# A Minibinder on an Rrf2-Family Regulator, Swap by Swap

Let's begin with one arginine. It sits on a helix of our target, positively charged, with a serine beside it and greasy side chains close by. Any binder landing here has to decide what to put opposite that charge.

The target is an Rrf2 family transcriptional regulator from the Terrabacteria group. Everything you see today, structures and binding effects alike, is a model's prediction, and experiments could tell a different story.

Target sequence: MQLTRRAEYAIRTMLDIASNLDDQPLMSKEIAARQDIPPNFLIQIVPELRSAGLIHTVRGSGGGIYLTKKPSEITLRYIVEAIEGPIALNQCLIGDASCERKPRCPVHEVWALAQKQMLAVLEATTLAGLVDQSQSGKKASKTSAPTDVAGKINNEVELEV

Starting binder, 90 residues: EYFNLLDYDPAYEFLEMAFSYVRDPGDEYTYEEIKEEGKEFFKYLEEELGVSLEEAKEQLKEDGDEPGDPKSIKLYEKVIELLEKIKAEQ

Predicted complex (target, then binder):
């Protein structure tokens, strides 16, 4: 399974918005420029994100893009499924009767477990956590403290070298 | 410098409405709303940009031609079809 470029650009868009909350409303052209997103993709992705309830837009002078939820409430899973639809590792995990071999298939439970683990990672990863991780500038001395941000690593391993 | 229709705010704003409409007709915009905005878009192309509708459609076709993303191709085709429909009703 491979995420599409559309999903990748949607994630970049949401990360940029979450990184620039104090500058809302944000302009689509500025998001595209900051994140190296082709405008021909962004123009079609914005309506999808709006339809999924992830952003709100206001047209005209003084308008732009707003985030509708706190970054801590927005998971990677939410963004990916807004663009790609439901995530499934294998066909037999899409719908109840997609495979006649289910009662006798020894690998079905393996796929189900693998998918559950992957989804758990995506569900535990929030925009807030990703924004915190993208903030560089840790000093040689350790000054980091644990936070409530989901997905954030609360220790800086790099500082011990 | 390349001419890119999406660099011009009035064109960008209309085209985003068009993408919203073809994705989900009648939800955010009615056809009548899109038609009226499309007429203003045609004027903007000719009067402000000096670009024909045919030139604009050609750029949109190129913008939508993304290998490995059939959804992009289809949405751009639907936007081009929408522009043709509005033009034919003038």
């Amino acid at each position: 399974m491979q995420l599409t470029r559309r999903a990748e650009y949607a994630i970049r868009t949401m990360l940029d918005i979450a990184s620039n909350l104090d500058d809302q409303p944000l302009m689509s052209k500025e998001i595209a420029a900051r994140q190296d997103i082709p405008p021909n993709f962004l123009i079609q992705i914005v309506p999808e994100l709006r339809s999924a309830g992830l952003i709100h837009t206001v047209r005209g002078s003084g308008g732009g893009i707003y985030l509708t939820k706190k970054p801590s409430e927005i998971t990677l899973r939410y963004i990916v499924e807004a663009i790609e639809g439901p995530i499934a590792l294998n066909q037999c995990l899409i719908g109840d009767a997609s495979c006649e071999r289910k009662p006798r298939c020894p690998v079905h439970e393996v796929w189900a477990l693998a998918q559950k683990q992957m989804l758990a990672v995506l569900e535990a990863t929030t925009l807030a956590g990703l924004v915190d991780q993208s903030q560089s500038g840790k000093k040689a001395s350790k000054t980091s403290a644990p936070t409530d941000v989901a997905g954030k690593i609360n220790n800086e391993v790099e500082l011990e070298v | 410098e390349y001419f890119n229709l999406l660099d011009y705010d009035p064109a960008y704003e209309f085209l985003e409405m068009a993408f919203s409409y073809v994705r989900d007709p009648g939800d955010e915009y009615t056809y009548e709303e899109i038609k009226e905005e499309g007429k203003e878009f045609f004027k903007y192309l000719e009067e402000e940009l000096g670009v024909s509708l045919e030139e604009a459609k050609e750029q949109l076709k190129e913008d939508g031609d993304e290998p490995g993303d059939p959804k992009s191709i289809k949405l751009y085709e639907k936007v081009i079809e929408l522009l043709e429909k509005i033009k034919a009703e003038q």

That arginine is the target's R50. Around it lie a nonpolar patch, I43, V46 and P47, with P39, F41 and L42 nearby, and more charge: basic R5, R6, K29 and R59, and acidic E48. In the starting model, the binder's helix 1 runs over the patch. Its Y12 packs on S28 and I43, its E16 pairs with R50, and its S20 rests on P47. Helix 4 brings K71 to E48 and Y76 to N40 and Q44. This design is our first reference.

## L15→I, R23→E and S72→N

Once L15→I, R23→E and S72→N are introduced, the predicted interaction between binder and target weakens sharply. In the reference, L15 only grazes I43, R23 packs on E48 and hydrogen-bonds to S51, and S72 hydrogen-bonds to Q44. For the variant, the model finds no arrangement it trusts, so there are no new contacts to read and no cause to assign. The reference stays.

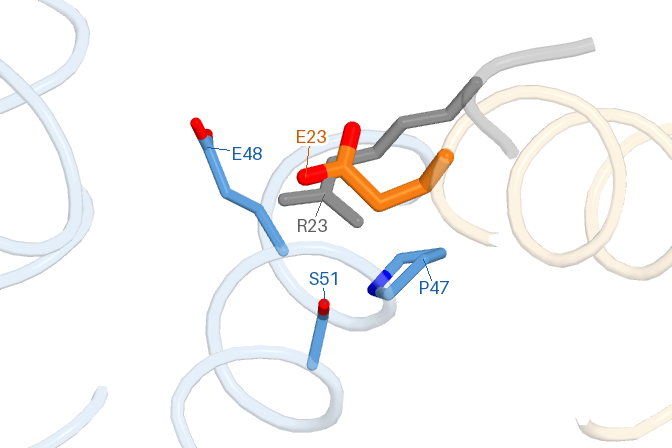
Close-up of R23→E near the target's P47, E48 and S51, with the old side chain in gray, the new one in orange and the target's residues in blue. The close-ups each come from a single predicted structure, whose polar contacts are dashed; the text follows the consensus of the predictions, so the two can differ.

## Y12→W, S20→D and D24→N

Next variant: Y12→W, S20→D, D24→N. Predicted affinity flag: up. On helix 1, W12 keeps Y12's contacts with S28 and I43 and adds K29 and P39. D20 still packs on P47 and now forms a salt bridge with R50, while E16 gives its own up. In the loop after the helix, N24 hydrogen-bonds to S51, where D24 had no steady contact. A likely reason is the larger aromatic surface plus an acid facing R50, though the three swaps arrive together. All three carry forward.

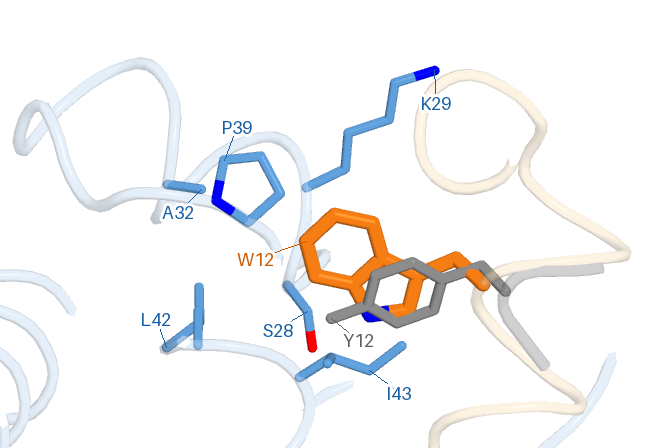
Close-up of Y12→W with the target's S28, K29, A32, P39, L42 and I43.

## E16→L

For this binder, E16→L is predicted to help binding. This one travels alone, so the effect belongs to the swap. E16 hydrogen-bonds to S28 and packs on V46 and P47. L16 drops the hydrogen bond, keeps both packing contacts and adds I43. My inference is that a nonpolar side chain simply suits a nonpolar patch better than a charged one. L16 joins the reference.

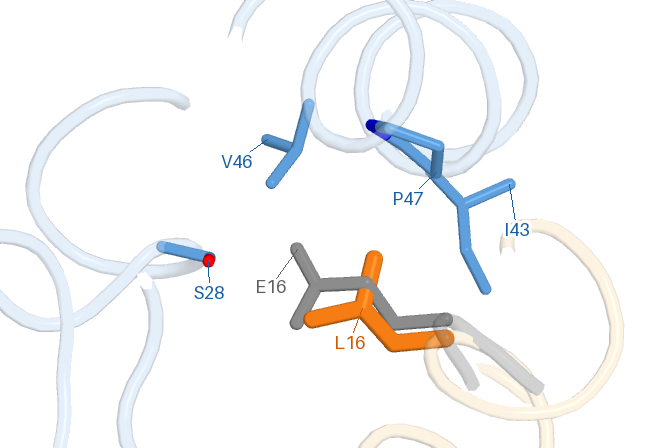
Close-up of E16→L with the target's S28, I43, V46 and P47.

## E1→S, R23→D and E37→D

Once E1→S, R23→D and E37→D are introduced, the predicted interaction strengthens. Position 1 touches nothing steady before or after. At the end of helix 1, R23 has a salt bridge with E48; D23 loses it and places like charge nearby, which looks unhelpful on paper. On helix 2, D37 gains a salt bridge with R59 that E37 lacked. That new pairing may contribute, but the contacts don't settle which swap matters. All three carry forward, and the reference now holds S1, W12, L16, D20, D23, N24 and D37.

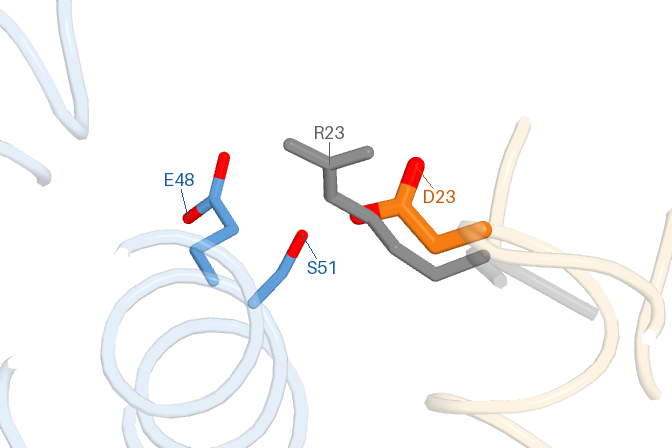
Close-up of R23→D with the target's E48 and S51.

## L16→V, E28→D and E66→H

Next variant: L16→V, E28→D, E66→H. Predicted affinity flag: down. V16 still packs on I43, V46 and P47. H66, on helix 3, keeps its hydrogen bond to N40 and adds packing on F41. The clearer loss is in the loop, where E28 packs on R50 and pairs with it, while D28 only packs. Perhaps the shorter acid can't keep all of glutamate's contact, but three swaps share the result. The reference stays.

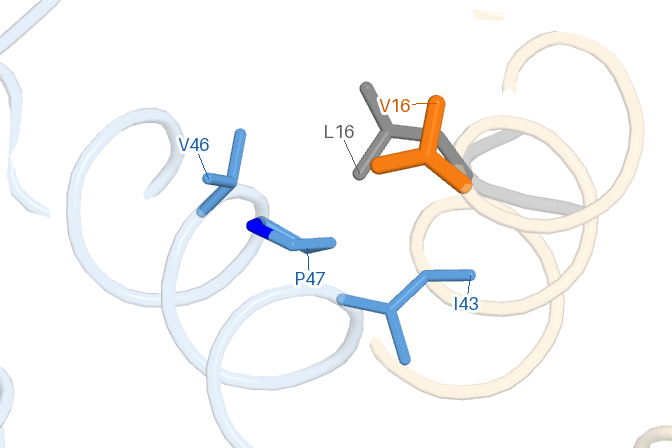
Close-up of L16→V with the target's I43, V46 and P47.

## M17→K, D20→S and D63→N

For this binder, M17→K, D20→S and D63→N together are predicted to hinder binding. M17 packs on R59; K17 has no steady contact. D20 packs on P47 and R50 and pairs with R50; S20 keeps only P47. N63, on helix 3, retains its backbone hydrogen bond to N40 and its packing there. The likeliest reason is charge: a lysine near an arginine, and no acid at position 20. The variant can't separate those two, and the reference stays.

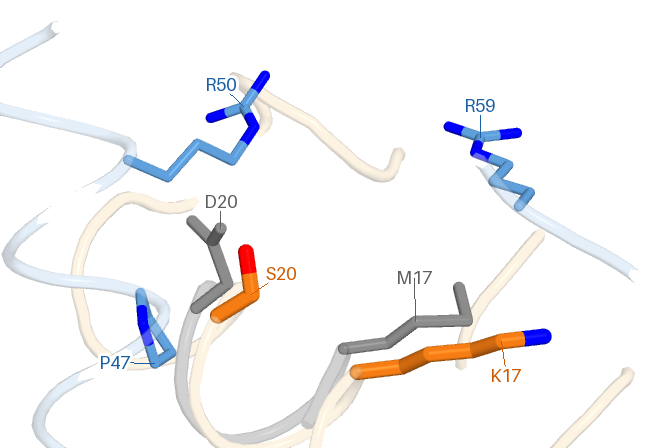
Close-up of D20→S and M17→K with the target's P47, R50 and R59.

## N24→D, E28→Q and D37→I

Once N24→D, E28→Q and D37→I are introduced, the predicted interaction weakens. D24 trades N24's hydrogen bond to S51 for a salt bridge with R50. Q28 still packs on R50 but loses the salt bridge, picking up a hydrogen bond to the backbone of T57 instead. I37 merely brushes R59, where D37 had a salt bridge. I'd infer that neutral side chains serve these arginines less well, without dividing the blame. The reference stays.

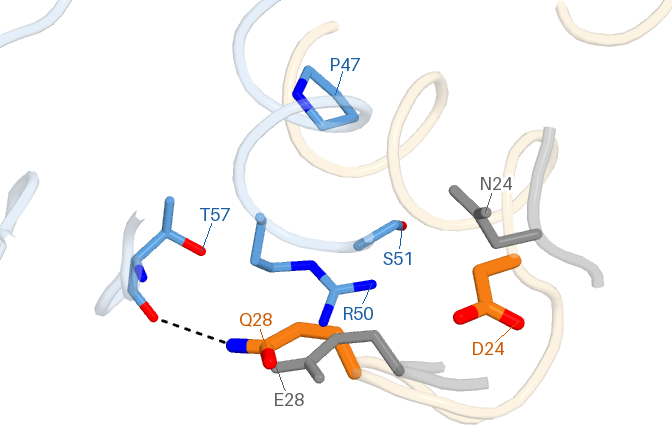
Close-up of E28→Q and N24→D with the target's P47, R50, S51 and T57.

## L6→F, W12→F and K71→Y

Next variant: L6→F, W12→F, K71→Y. Predicted affinity flag: down, and by a lot. F6, in the loop before helix 1, keeps L6's packing on P39 and N40 and adds I43. F12 holds S28 and I43 but loses W12's contacts with P39 and L42. On helix 4, Y71 still packs on R6 but has a hydrogen bond to E48 in place of K71's salt bridge. The smaller ring at 12 and the missing charge at 71 are both plausible causes. We keep the reference.

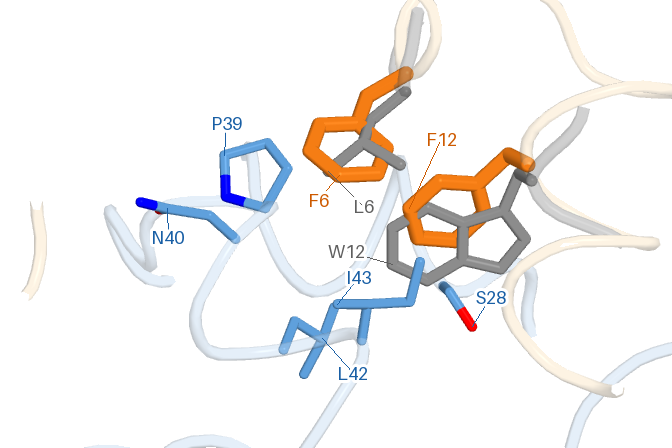
Close-up of W12→F and L6→F with the target's S28, P39, N40, L42 and I43.

## D63→G, S72→A and Y76→F

For this binder, D63→G, S72→A and Y76→F are together predicted to hinder binding. G63 loses the backbone hydrogen bond to N40 and most of the contact there. S72 hydrogen-bonds to R6 and Q44; A72 barely meets either. Y76 packs on N40 and Q44 and hydrogen-bonds to the backbone of N40; F76 keeps only the N40 packing. Lost polar contacts are the natural suspect, since neither alanine nor phenylalanine has a hydroxyl. The reference is unchanged.

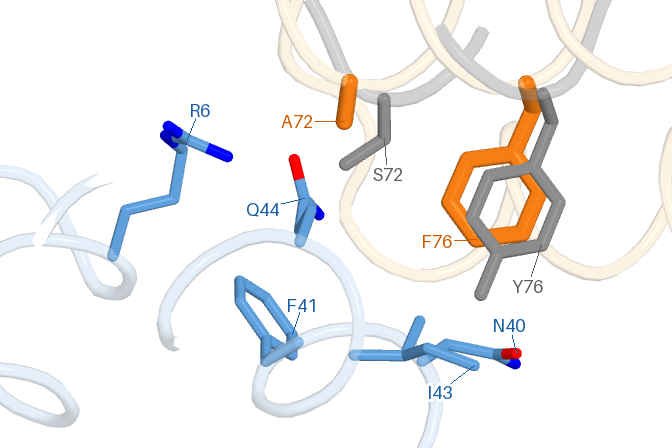
Close-up of Y76→F and S72→A with the target's R6, N40, F41, I43 and Q44.

## Y76→H

Once Y76→H is introduced, the predicted interaction persists about unaltered. H76 keeps the packing on Q44 but loses both the packing on N40 and the hydrogen bond to its backbone. Elsewhere, E66 gains packing on F41 as P67 loses its own. The contact changes don't explain why the losses cost so little. With no gain to bank, Y76 stays in the reference.

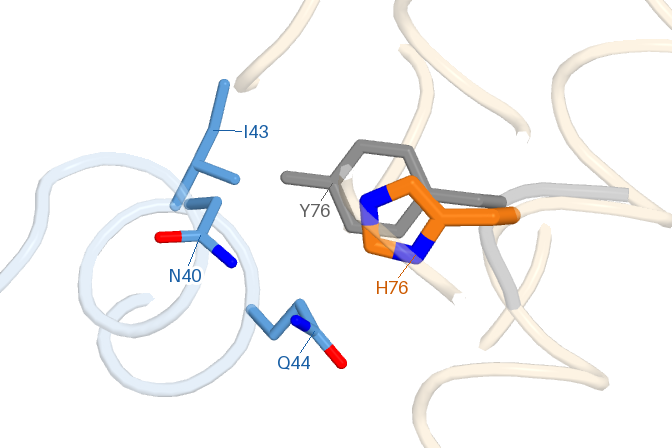
Close-up of Y76→H with the target's N40, I43 and Q44.

## D20→A

Next variant: D20→A, alone. Predicted affinity flag: down. A20 still packs on P47, but the packing on R50 and the salt bridge with it are gone. Nothing else in the interface is seen to shift, so the inference is direct: alanine has no charge to offer that arginine. D20 stays.

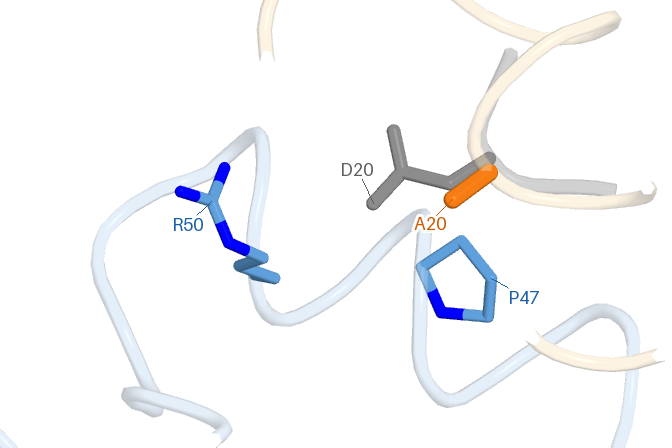
Close-up of D20→A with the target's P47 and R50.

## L75→I

For this binder, L75→I is predicted to be about binding-neutral. On helix 4, both side chains pack on Q44, which fits their similar size and polarity. N24 loses its hydrogen bond to S51 in this model, with no visible penalty overall. The reference keeps L75.

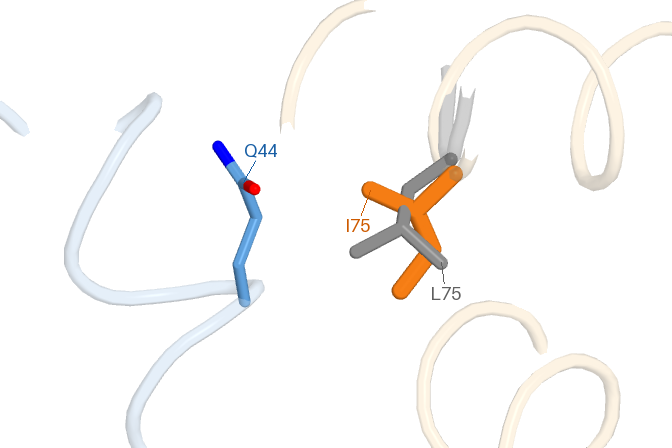
Close-up of L75→I with the target's Q44.

## Y76→Q

Once Y76→Q is introduced, the predicted interaction weakens. Q76 only grazes Q44 and has no steady contact with N40, and D63's backbone hydrogen bond to N40 disappears as well. Compare H76, which held its packing on Q44. Glutamine has no ring to lay there, and that may be the difference. The reference stays.

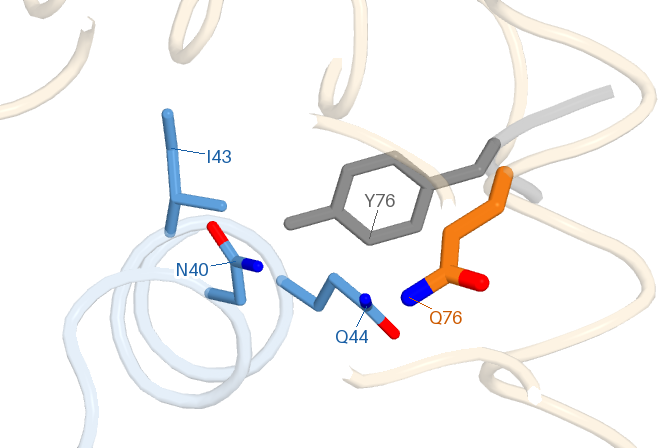
Close-up of Y76→Q with the target's N40, I43 and Q44.

## E13→L, D20→Y and D37→E

Next variant: E13→L, D20→Y, D37→E. Predicted affinity flag: down, steeply. E13 barely reaches G60, and L13 has no steady contact at all. E37 keeps the salt bridge with R59. Y20 packs on P47, R50 and S51, more partners than D20 had, yet the salt bridge with R50 is gone, and D27's goes too. Again I suspect the missing acid opposite R50, here within a bundle. The reference stays.

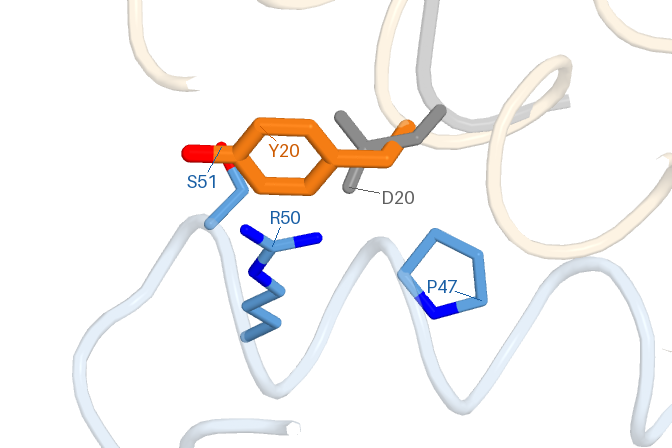
Close-up of D20→Y with the target's P47, R50 and S51.

## M17→F, E28→D and K71→D

For this binder, M17→F, E28→D and K71→D together are predicted to hinder binding badly. F17 packs on R59 just as M17 does. D28 keeps the salt bridge with R50 this time but loses the packing. D71 gives up K71's salt bridge with E48 and hardly meets R6. Putting an acid where a base faced E48 is a reasonable explanation, though not an isolated one. The reference stays.

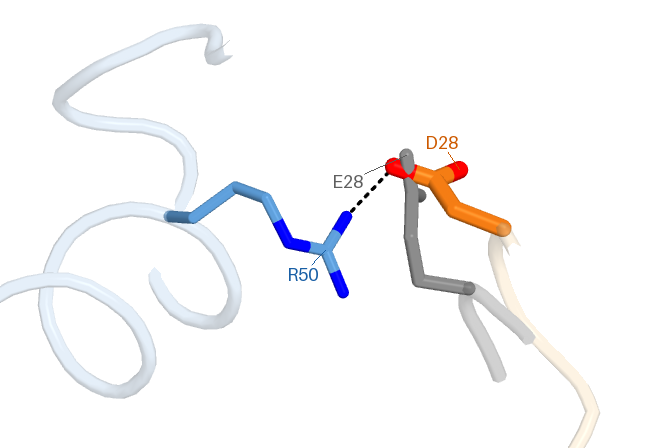
Close-up of E28→D with the target's R50.

## E13→M, L16→I and K71→V

Once E13→M, L16→I and K71→V are introduced, the predicted interaction weakens. M13 gains packing on G60. I16 keeps I43 but loses V46 and P47. V71 still packs on R6, without the salt bridge to E48. Less cover on the patch and a lost charge pair both fit the result, and the gain at G60 doesn't make up for them. The reference stays.

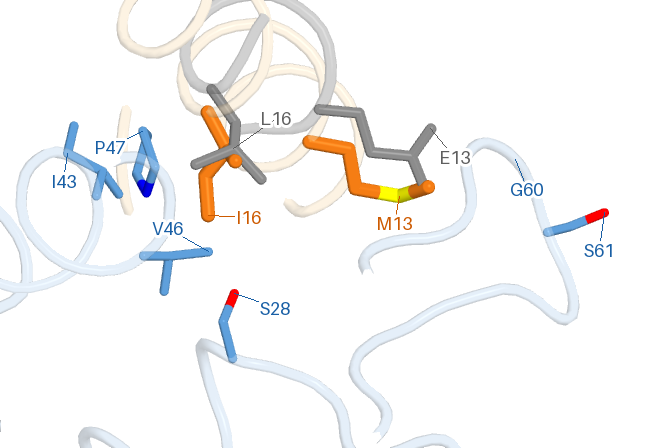
Close-up of L16→I and E13→M with the target's S28, I43, V46, P47, G60 and S61.

## W12→M, D20→Y and K71→Q

Next variant: W12→M, D20→Y, K71→Q. Predicted affinity flag: down, far down. M12 packs on I43 alone, losing S28, P39 and L42. Y20 again packs on P47, R50 and S51 without a salt bridge. Q71 packs on R6 and hydrogen-bonds to E48, but carries no charge. The narrower side chain at 12 probably covers less, though all three positions lose something. The reference stays.

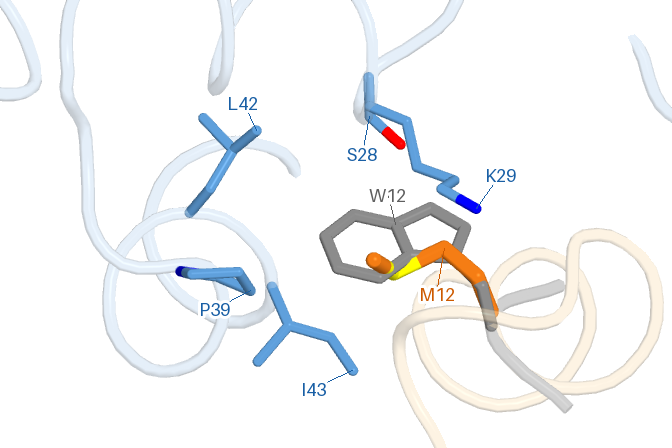
Close-up of W12→M with the target's S28, K29, P39, L42 and I43.

## L6→V, F19→Y and Y76→D

For this binder, L6→V, F19→Y and Y76→D are together predicted to hinder binding severely. The smaller V6 keeps P39 but loses N40. Y19 packs on I43 and Q44 exactly as F19 does. D76 has a hydrogen bond to Q44 but none of Y76's packing. That lost packing is my best guess at the main cost, with L6→V as a possible partner. The reference stands.

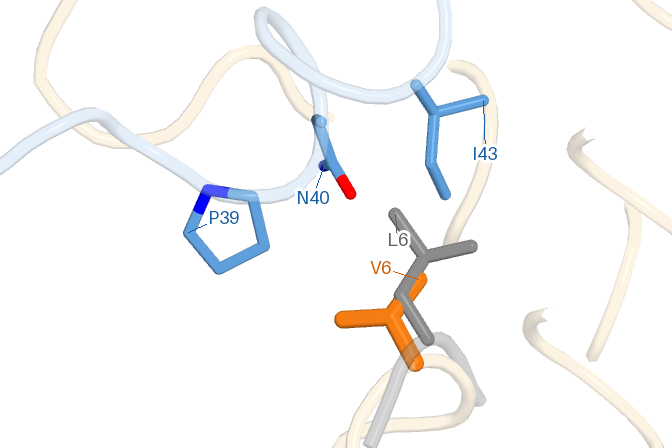
Close-up of L6→V with the target's P39, N40 and I43.

## Where the reference ends up

The best design overall is therefore the one set by E1→S, R23→D and E37→D, on top of W12, L16, D20 and N24. It is predicted to bind far better than the starting design.

Final binder: SYFNLLDYDPAWEFLLMAFDYVDNPGDEYTYEEIKEDGKEFFKYLEEELGVSLEEAKEQLKEDGDEPGDPKSIKLYEKVIELLEKIKAEQ

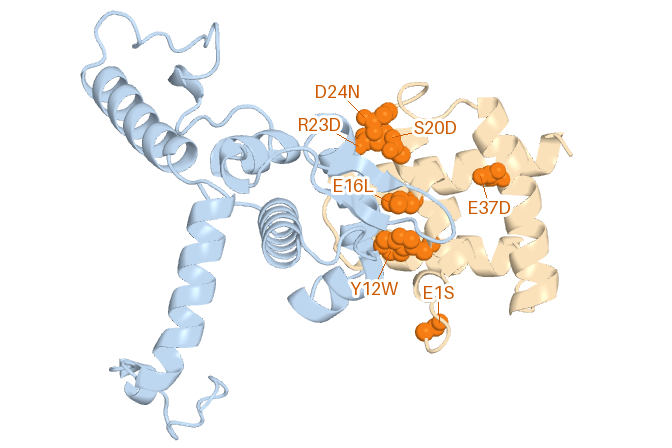
The whole final complex, with the target in pale blue, the binder in pale orange and the side chains that differ from the start as orange spheres.

## What this target wants from a binder

The predictions favor a helix that is greasy where it crosses the patch and acidic where it meets R50. At 16, leucine over I43, V46 and P47 is the best supported choice: it beats glutamate on its own, while valine and isoleucine appear only in losing bundles. At 20, aspartate facing R50 is equally clear, since alanine alone costs binding and serine and tyrosine fare badly in company.

At 12, a broad tryptophan is favored, with phenylalanine and methionine covering less. At 28, glutamate looks better than aspartate or glutamine, and at 71 a lysine between R6 and E48 looks worth keeping. These three rest on bundled swaps, so hold them more loosely.

At 76, keep a ring that packs on Q44: tyrosine and histidine come out about level, and glutamine is worse. At 75, leucine and isoleucine are interchangeable. At 37, an acid can pair with R59, though its own share is untested. Position 23 remains a puzzle, because the aspartate sits near acidic E48 in the best design.

What to avoid, as far as the models can say, is losing the acid opposite R50, putting charge on the nonpolar patch, or trading a salt bridge for extra packing and expecting to come out even.